Substitutions in a minibinder against a Bacteroidota response regulator

The target is a DNA-binding response regulator from Bacteroidota.

Target sequence: MNNKNNILIVDSHPIFVEGIRTVFQNLKDVYIIADECDVDMAIEQTKNKRINLIIVEIIKNHEKVNNLITHLKSNSPHLKILLLLHLNYDGILNESLFNEATGIILRNSSKEEFLTAVNEVLINNTFYSKDVLQLIVQKFKLNHKKADVLSILSNREFQILKLICQEFSSQEIAEKLFISRRTVDTHRQHIIEKTKLKSIVGLIKFAIRNSIIDT

Starting binder sequence: SFLEKLGKNPFSQSHEVITKGTPEDLKELLKILAKSELTKDERFFYFIFKKIAKKENLFKKLKKKMSQ

The two are predicted to dock like this:
Amino acid sequence: MNNKNNILIVDSHPIFVEGIRTVFQNLKDVYIIADECDVDMAIEQTKNKRINLIIVEIIKNHEKVNNLITHLKSNSPHLKILLLLHLNYDGILNESLFNEATGIILRNSSKEEFLTAVNEVLINNTFYSKDVLQLIVQKFKLNHKKADVLSILSNREFQILKLICQEFSSQEIAEKLFISRRTVDTHRQHIIEKTKLKSIVGLIKFAIRNSIIDT
Amino acid sequence: SFLEKLGKNPFSQSHEVITKGTPEDLKELLKILAKSELTKDERFFYFIFKKIAKKENLFKKLKKKMSQ
């Protein structure tokens, strides 16, 4: 890779950052924030530079990363974003960063895949690794099952079904949702009519089969 | 076409459109979804599929994995 762009790398693992530096040994202006990057520090270090690409690890509490990217976009409107995802990442695929990212790969990707991803992202080509595409498909299939249930049940009925599966009584559900018990019982009756299931065991099995709840 | 049979929830047709359709079918579905009220999760997939629909090779990879 022969790239004269300013690349900001945000990753908390020094050995990983050392490997990235080896990959980028021909780059002149690389800002590597190897350790728990503080948003203010990254902003200050990049204040007078145009950043072409940010390569960033996504961990559970990534609020600081979101703030950094928002700031960088205000100064670098053509900023490319390559996300490094941990293999066991769950639940965060709903984050806006995934929609904004030009590329997404696993953090444990090979050196060759990493280089391919960087080269594709720098020319504004969307890059999703094979493993990331699999995660997107897995999440989509789960959401698709929930959408099928939502086409049968109203949003309120869906909320009540989830609480029924947690074994809350009608009175407890009414208190949690700030509605009357009679209203809860009406929704329960509609759930029964729509699902044709009269028992709590049947409703729990239905919810598990349709990925409404986890086992 | 798949889209002529859609009547109720256009997002719920995404799986069939991707697995049995073409990139052009997905692009037409995305036009319909752009005018629809989407949940947060549906909006996430809308933007992902919009990016994928622009790249035929990426669409083929998605279709293959979606069919598995």

Nothing here is measured in the laboratory, and all structures and effects on binding are a model's predictions.

The first variant carries S14F and F45K. In the starting binder, the initial parent sequence, S14 on helix 1 only grazes target F140, while F45 on helix 3 packs against target K139 and F140. The pair is predicted to weaken binding greatly and is discarded. No reliable binding pose emerges, possibly because lysine replaces a hydrophobic ring with a positive charge beside target K139.

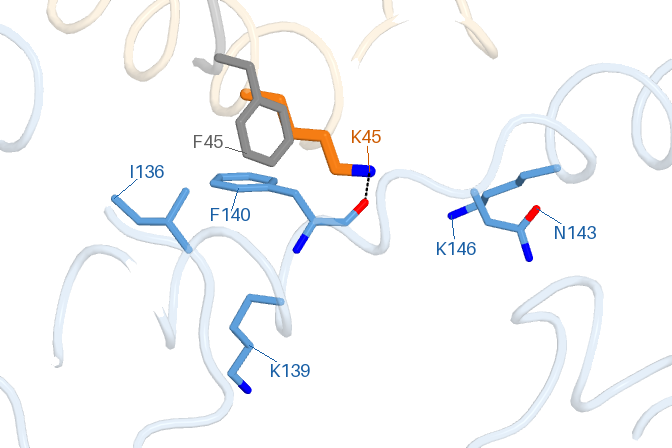
F45K near target I136, K139, F140 and N143, with the old side chain in gray, the new one in orange and target residues in blue. Only one of the repeated predictions is pictured each time, with dashes for its possible hydrogen bonds; the discussion ignores those that don't recur across predictions.

R43N and I48V both alter helix 3, where R43 has no stable target contact and I48 rests on target Y128 and I136. The calculation strongly disfavors the variant and cannot place it with confidence. Valine is one carbon shorter and may leave a gap, although R43N could also contribute.

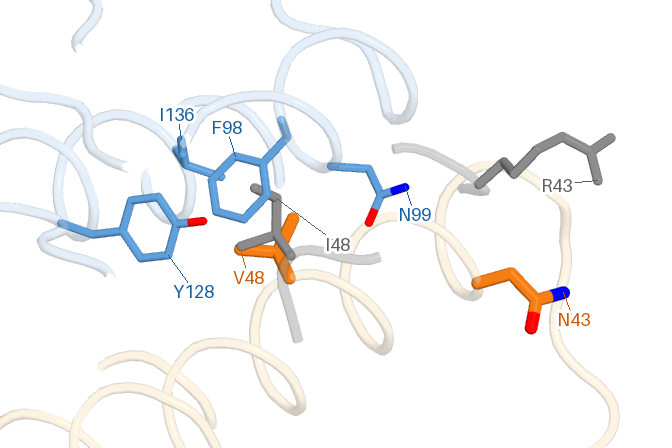
I48V and R43N with target F98, Y128 and I136.

The next variant combines F11I and L58V. F11 on helix 1 lies against target F140, and L58 on helix 4 against target T126 and Y128. The result is far inferior by the score, with no dependable pose. Both replacements are smaller and beta-branched, so hydrophobicity without the original shape may be insufficient.

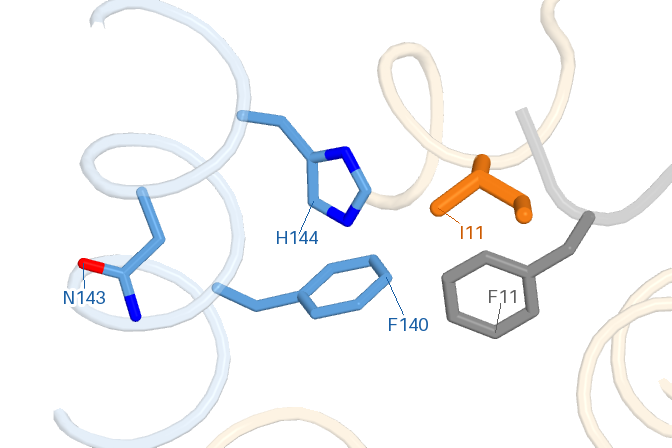
F11I beside target F140, N143 and H144.

F11S, F44W, F45R and K65M are introduced together. F11 and F45 share target F140, F44 meets target L93 and F98, and K65 on helix 4 lies along target L133 and V137. Binding is predicted to weaken sharply, and the model settles on no pose. Stripping aromatic rings from around target F140 is a plausible cause, but the four effects cannot be separated.

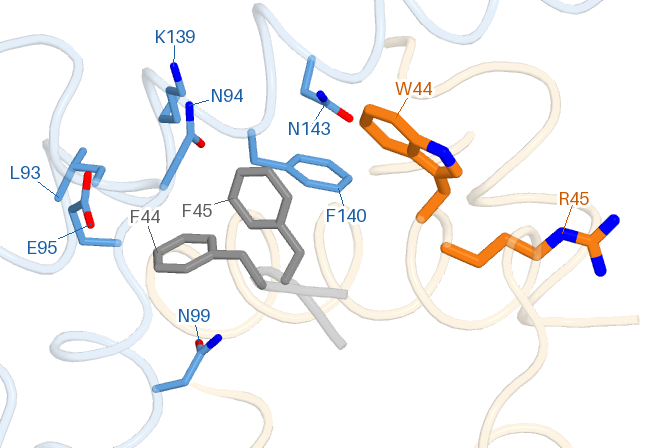
F45R and F44W near target L93, N99, K139 and F140, with the variant laid onto the parent's pose.

F47Y and K65R change helix 3's contact with target N99 and helix 4's contact with target L133 and V137, respectively. This variant is heavily disfavored by the calculation and has no trustworthy pose. Both substitutions are conservative, and the contacts do not explain the loss.

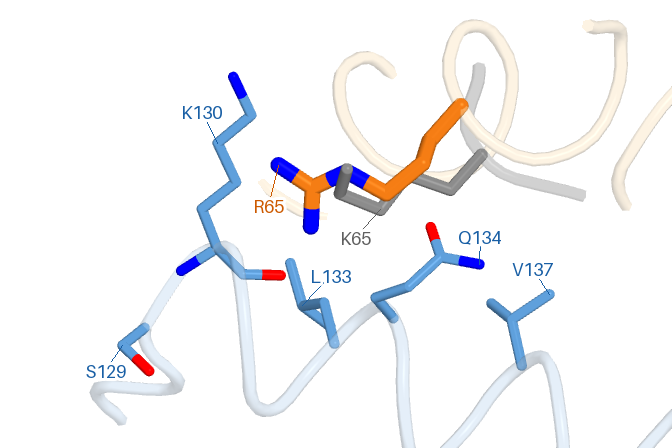
K65R near target K130, L133, Q134 and V137, with the variant superimposed on the parent's pose.

F47E and L58Q replace the ring against target N99 and the leucine against target T126 and Y128. By the score the pair is far inferior, and its placement is uncertain. Both sites become more polar, and either could be responsible.

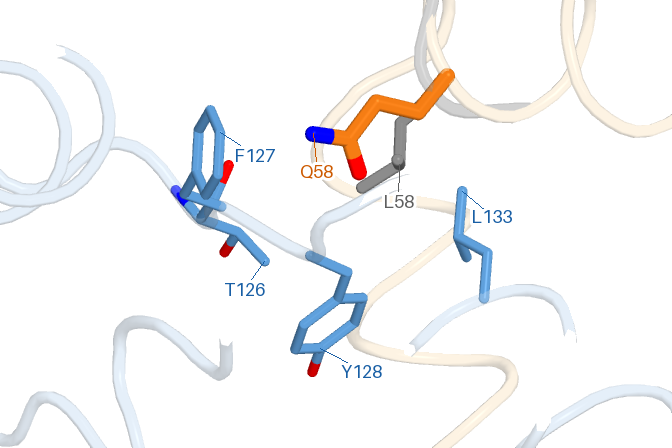
L58Q near target T126, F127 and Y128, with the variant laid onto the parent's pose.

D41Q and R43S remove opposite charges from helix 3, where D41 only brushes target N143 and R43 holds no lasting contact. A large weakening of binding is predicted, again without a reliable pose. Such sparse contacts offer no explanation.

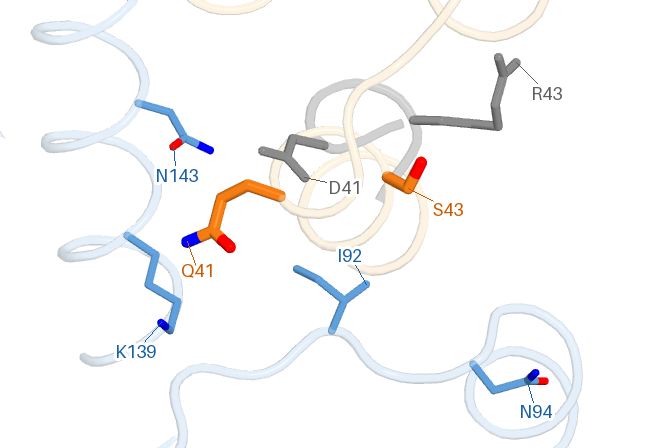
D41Q and R43S with target I92, N94, K139 and N143.

In the variant with S12H and F49S, the original serine on helix 1 scarcely reaches target H144, and the phenylalanine on helix 3 presses on target F140. The calculation strongly disfavors the pair and finds no convincing arrangement. Serine probably cannot replace the ring's packing, though the bulkier histidine may also interfere.

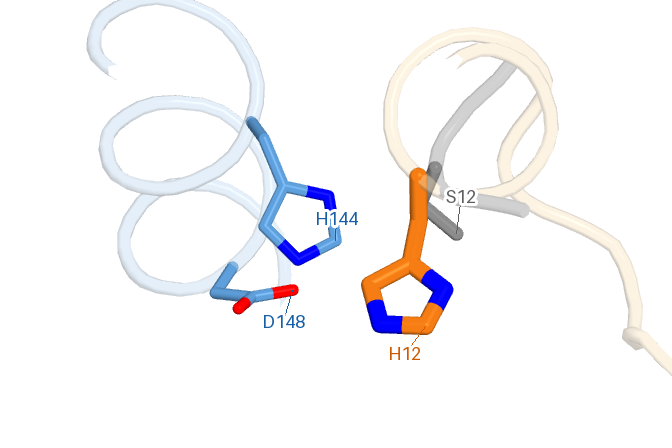
S12H beside target H144 and D148.

F45S and L62P affect the ring against target K139 and F140 and a helix 4 leucine that lightly contacts target V137. The variant is far inferior by the score and lacks a credible pose, leaving the starting binder as the parent sequence. Serine gives up hydrophobic surface, and proline may disrupt the helix.

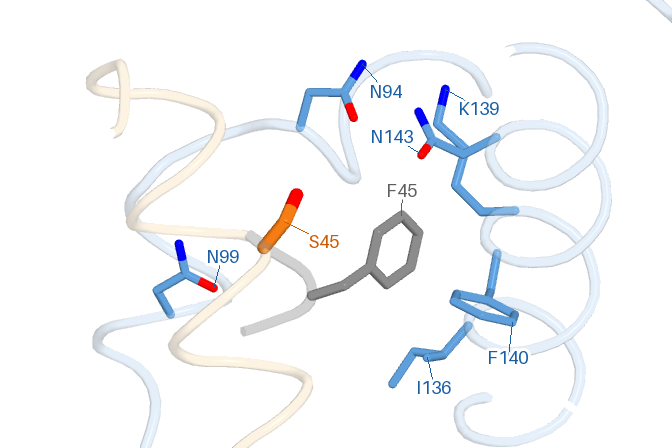
F45S near target I136, K139 and F140, with the variant overlaid on the parent's pose.

H15F and K61I come next. H15 on helix 1 sits against target F140, while K61 on helix 4 hardly reaches target L133. The pair is predicted to strengthen binding and becomes the parent sequence. F15 contacts target F140 and H144, and I61 packs against target L133. Elsewhere, D41 meets target L93, and the M66 backbone forms a hydrogen bond to target K141. Both new side chains probably match their nonpolar partners better, although neither is tested alone.

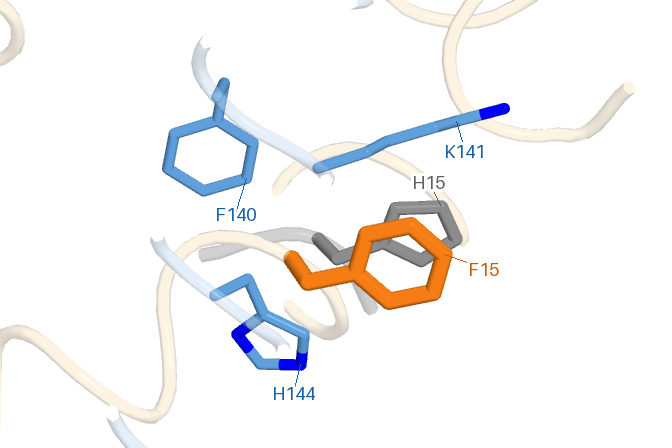
H15F with target F140, K141 and H144.

F44N and F45I replace adjacent rings on helix 3. In this parent, F44 covers target I92, L93 and F98, and F45 spans target L93, I136, K139, F140 and N143. The calculation disfavors the variant by a wide margin and yields no secure pose, so it is dropped. The smaller side chains probably cannot cover this broad surface.

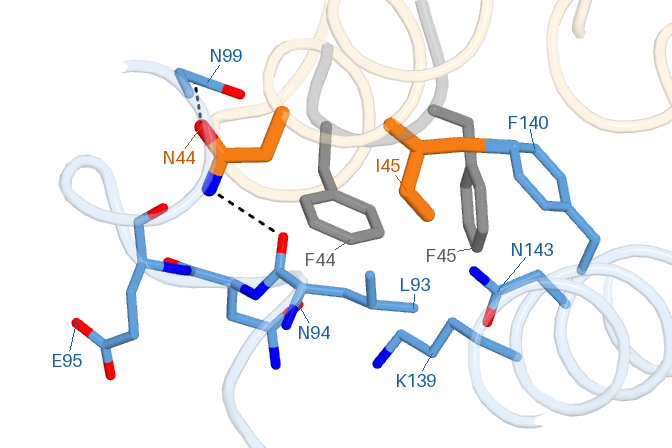
F44N and F45I with target L93, N99, K139 and F140.

L58Q returns, paired with S67N. L58 now rests on target T126, and S67, near the end of helix 4, has no persistent target contact. The variant is superior by the score and is adopted as the parent sequence. Q58 lies against target F127 and Y128 and hydrogen-bonds to the Y128 backbone, while N67 stays unengaged. F15 gains target K141, and D41 loses target L93. Glutamine's amide seems suited to this loop's backbone, suggesting that its earlier poor result reflects F47E or the different parent.

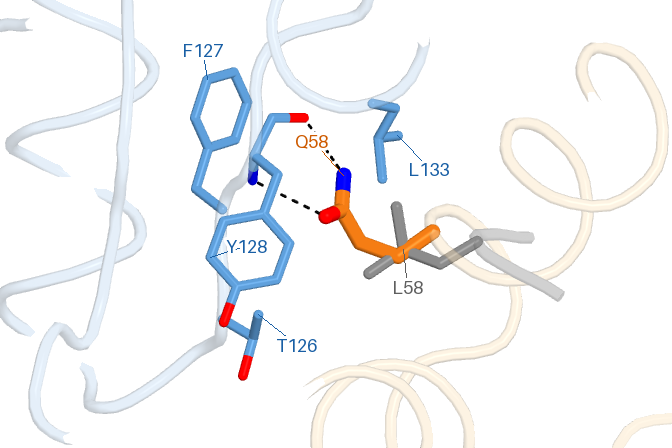
L58Q with target T126, F127, Y128 and L133.

P23L alters a helix 2 residue without regular target contact, and K55N a loop residue that now only skims target N125 and T126. The calculation favors the pair, and both are carried forward. N55 hydrogen-bonds to the backbone of target T126, while L23 makes no stable contact. K51 gains packing against target Y128 and a hydrogen bond from its own backbone to target T126, and K65 loses target V137. The shorter residue at 55 may let the loops fit together more closely, though P23L could act through the binder's fold.

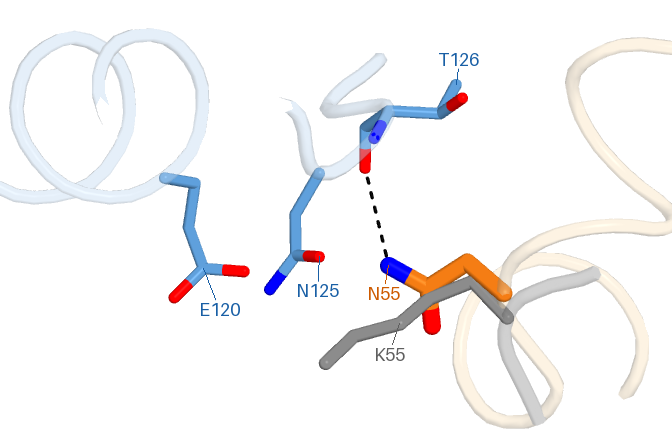
K55N near target E120, N125 and T126.

Another variant combines S14F, R43Y, N55M and K65L. In the parent sequence, S14 contacts target F140, R43 has no steady partner, and N55 bonds to the target T126 backbone. K65 lies along target K130, L133 and Q134 and hydrogen-bonds to Q134. The set is predicted to strengthen binding and forms the new parent sequence. F14 rests on target F140, M55 on target N125 and T126, and L65 on the lysine's former partners, while Y43 remains unengaged. F11 gains target N143 and H144, and S12 hydrogen-bonds to H144, but F15, F45 and K51 lose packing against target K141, L93 and Y128, respectively. Added nonpolar surface may outweigh the hydrogen bonds given up at 55 and 65. The acceptance of S14F here points to F45K as the likelier problem in the first variant.

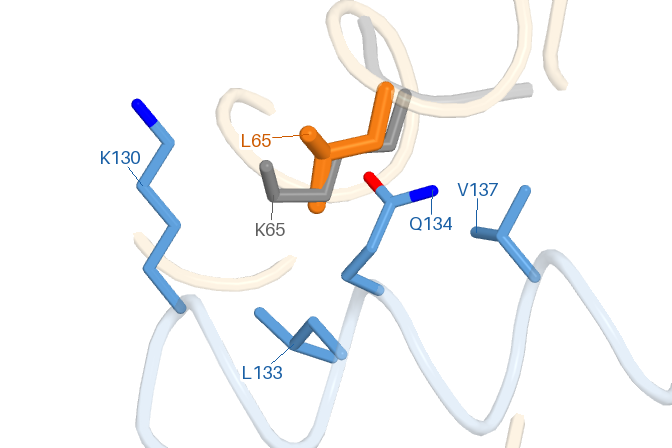
K65L with target K130, L133, Q134 and V137.

F45Q and F49V replace helix 3 rings that both meet target F140, with F45 also reaching target I136, K139 and N143. The variant is far inferior by the score, has no dependable pose and is set aside. Reduced aromatic packing around target F140 is the likely reason.

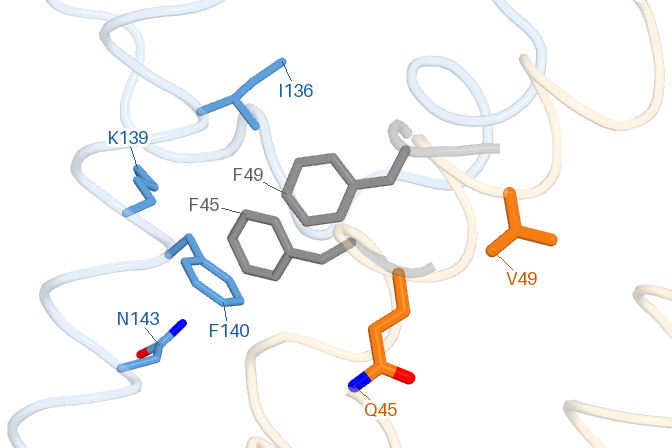
F45Q and F49V with target I136, K139, F140 and N143.

F15Y, F44I, F45I and K51L are applied together. F15 touches target F140 and H144, F44 touches target E95, F98, N99 and K139, and F45 touches target I136, K139, F140 and N143. K51 hydrogen-bonds to the backbone of target N99 and A101, and through its own backbone to target T126. Binding is predicted to weaken greatly, and the parent sequence stands. Y15 keeps its partners, but I44 reaches only target L93, I45 only target F140, and L51 only target Y128. S12 loses hydrogen bonds to target H144 and D148, while D41 no longer sits near the like charge of target E95. Reduced packing and the loss of lysine's amine, which can donate to backbone carbonyls, probably dominate.

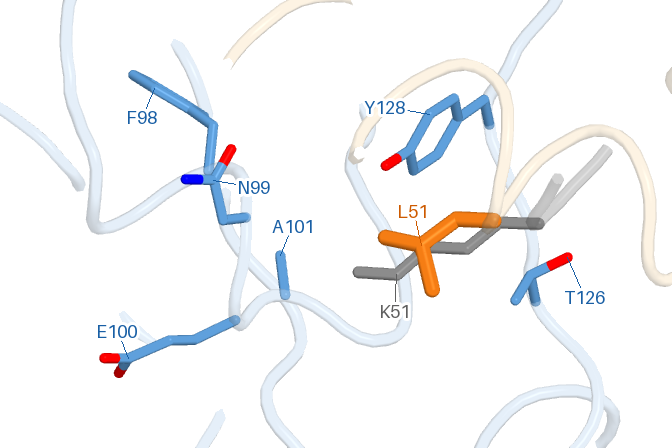
K51L near target N99, A101, T126 and Y128.

F15M and M66Q change the ring against target F140 and H144 and a helix 4 methionine that contacts target V137, F140 and K141, with a backbone hydrogen bond to K141. Predicted binding is essentially unchanged, so the parent sequence is retained. M15 keeps the same partners, suggesting that a flexible nonpolar chain can serve here. Q66 still meets target F140 and K141 but loses V137 and the hydrogen bond, and F45 loses target I136. These losses have little apparent net cost.

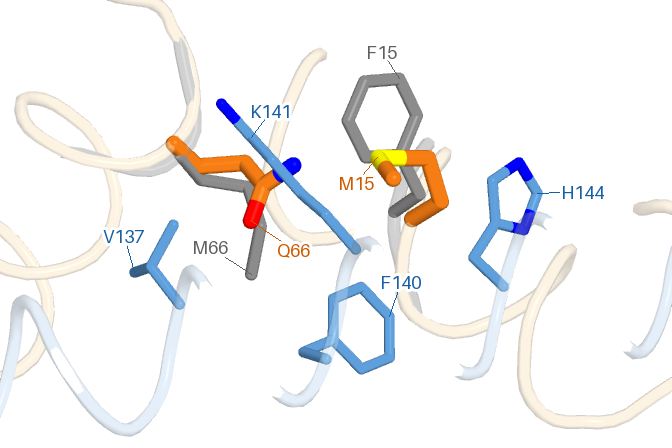
M66Q and F15M with target V137, F140, K141 and H144.

The best design overall carries S14F, H15F, P23L, R43Y, K55M, L58Q, K61I, K65L and S67N. It is far superior to the starting binder by the score, and its interface is predicted with confidence.

Final binder sequence: SFLEKLGKNPFSQFFEVITKGTLEDLKELLKILAKSELTKDEYFFYFIFKKIAKMENQFKILKKLMNQ

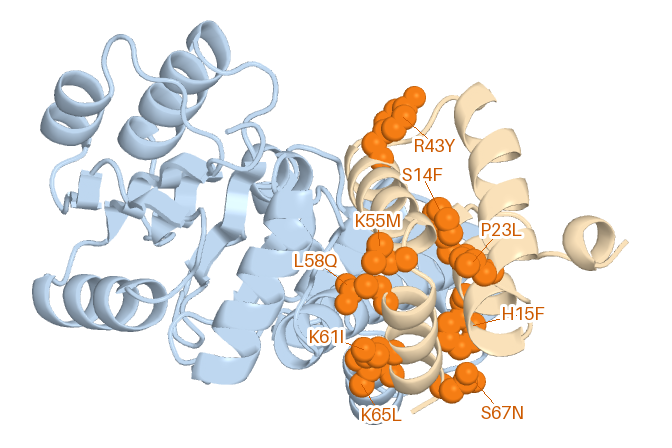
The final complex, with the target in pale blue, the binder in pale orange and side chains that differ from the start as orange spheres.

For this target, the predictions favor a hydrophobic cluster around target F140, built from binder F11, F14, F45, F49 and phenylalanine or methionine at 15. They also favor F44 and F47 near target F98 and N99, I48 against target Y128 and I136, and nonpolar residues at 61 and 65 beside target L133. Along the target's loops, the preferred design uses K51 and Q58 to hydrogen-bond to the backbone and M55 for packing, while S12 bonds to target H144 and D148. The calculation argues against smaller or polar replacements for F11, F44, F45 and F49, and most consistently against replacing F45. Shortening I48, removing the amine of K51 and placing proline in helix 4 also look unfavorable. Because every variant combines substitutions, these preferences for individual positions remain inferences.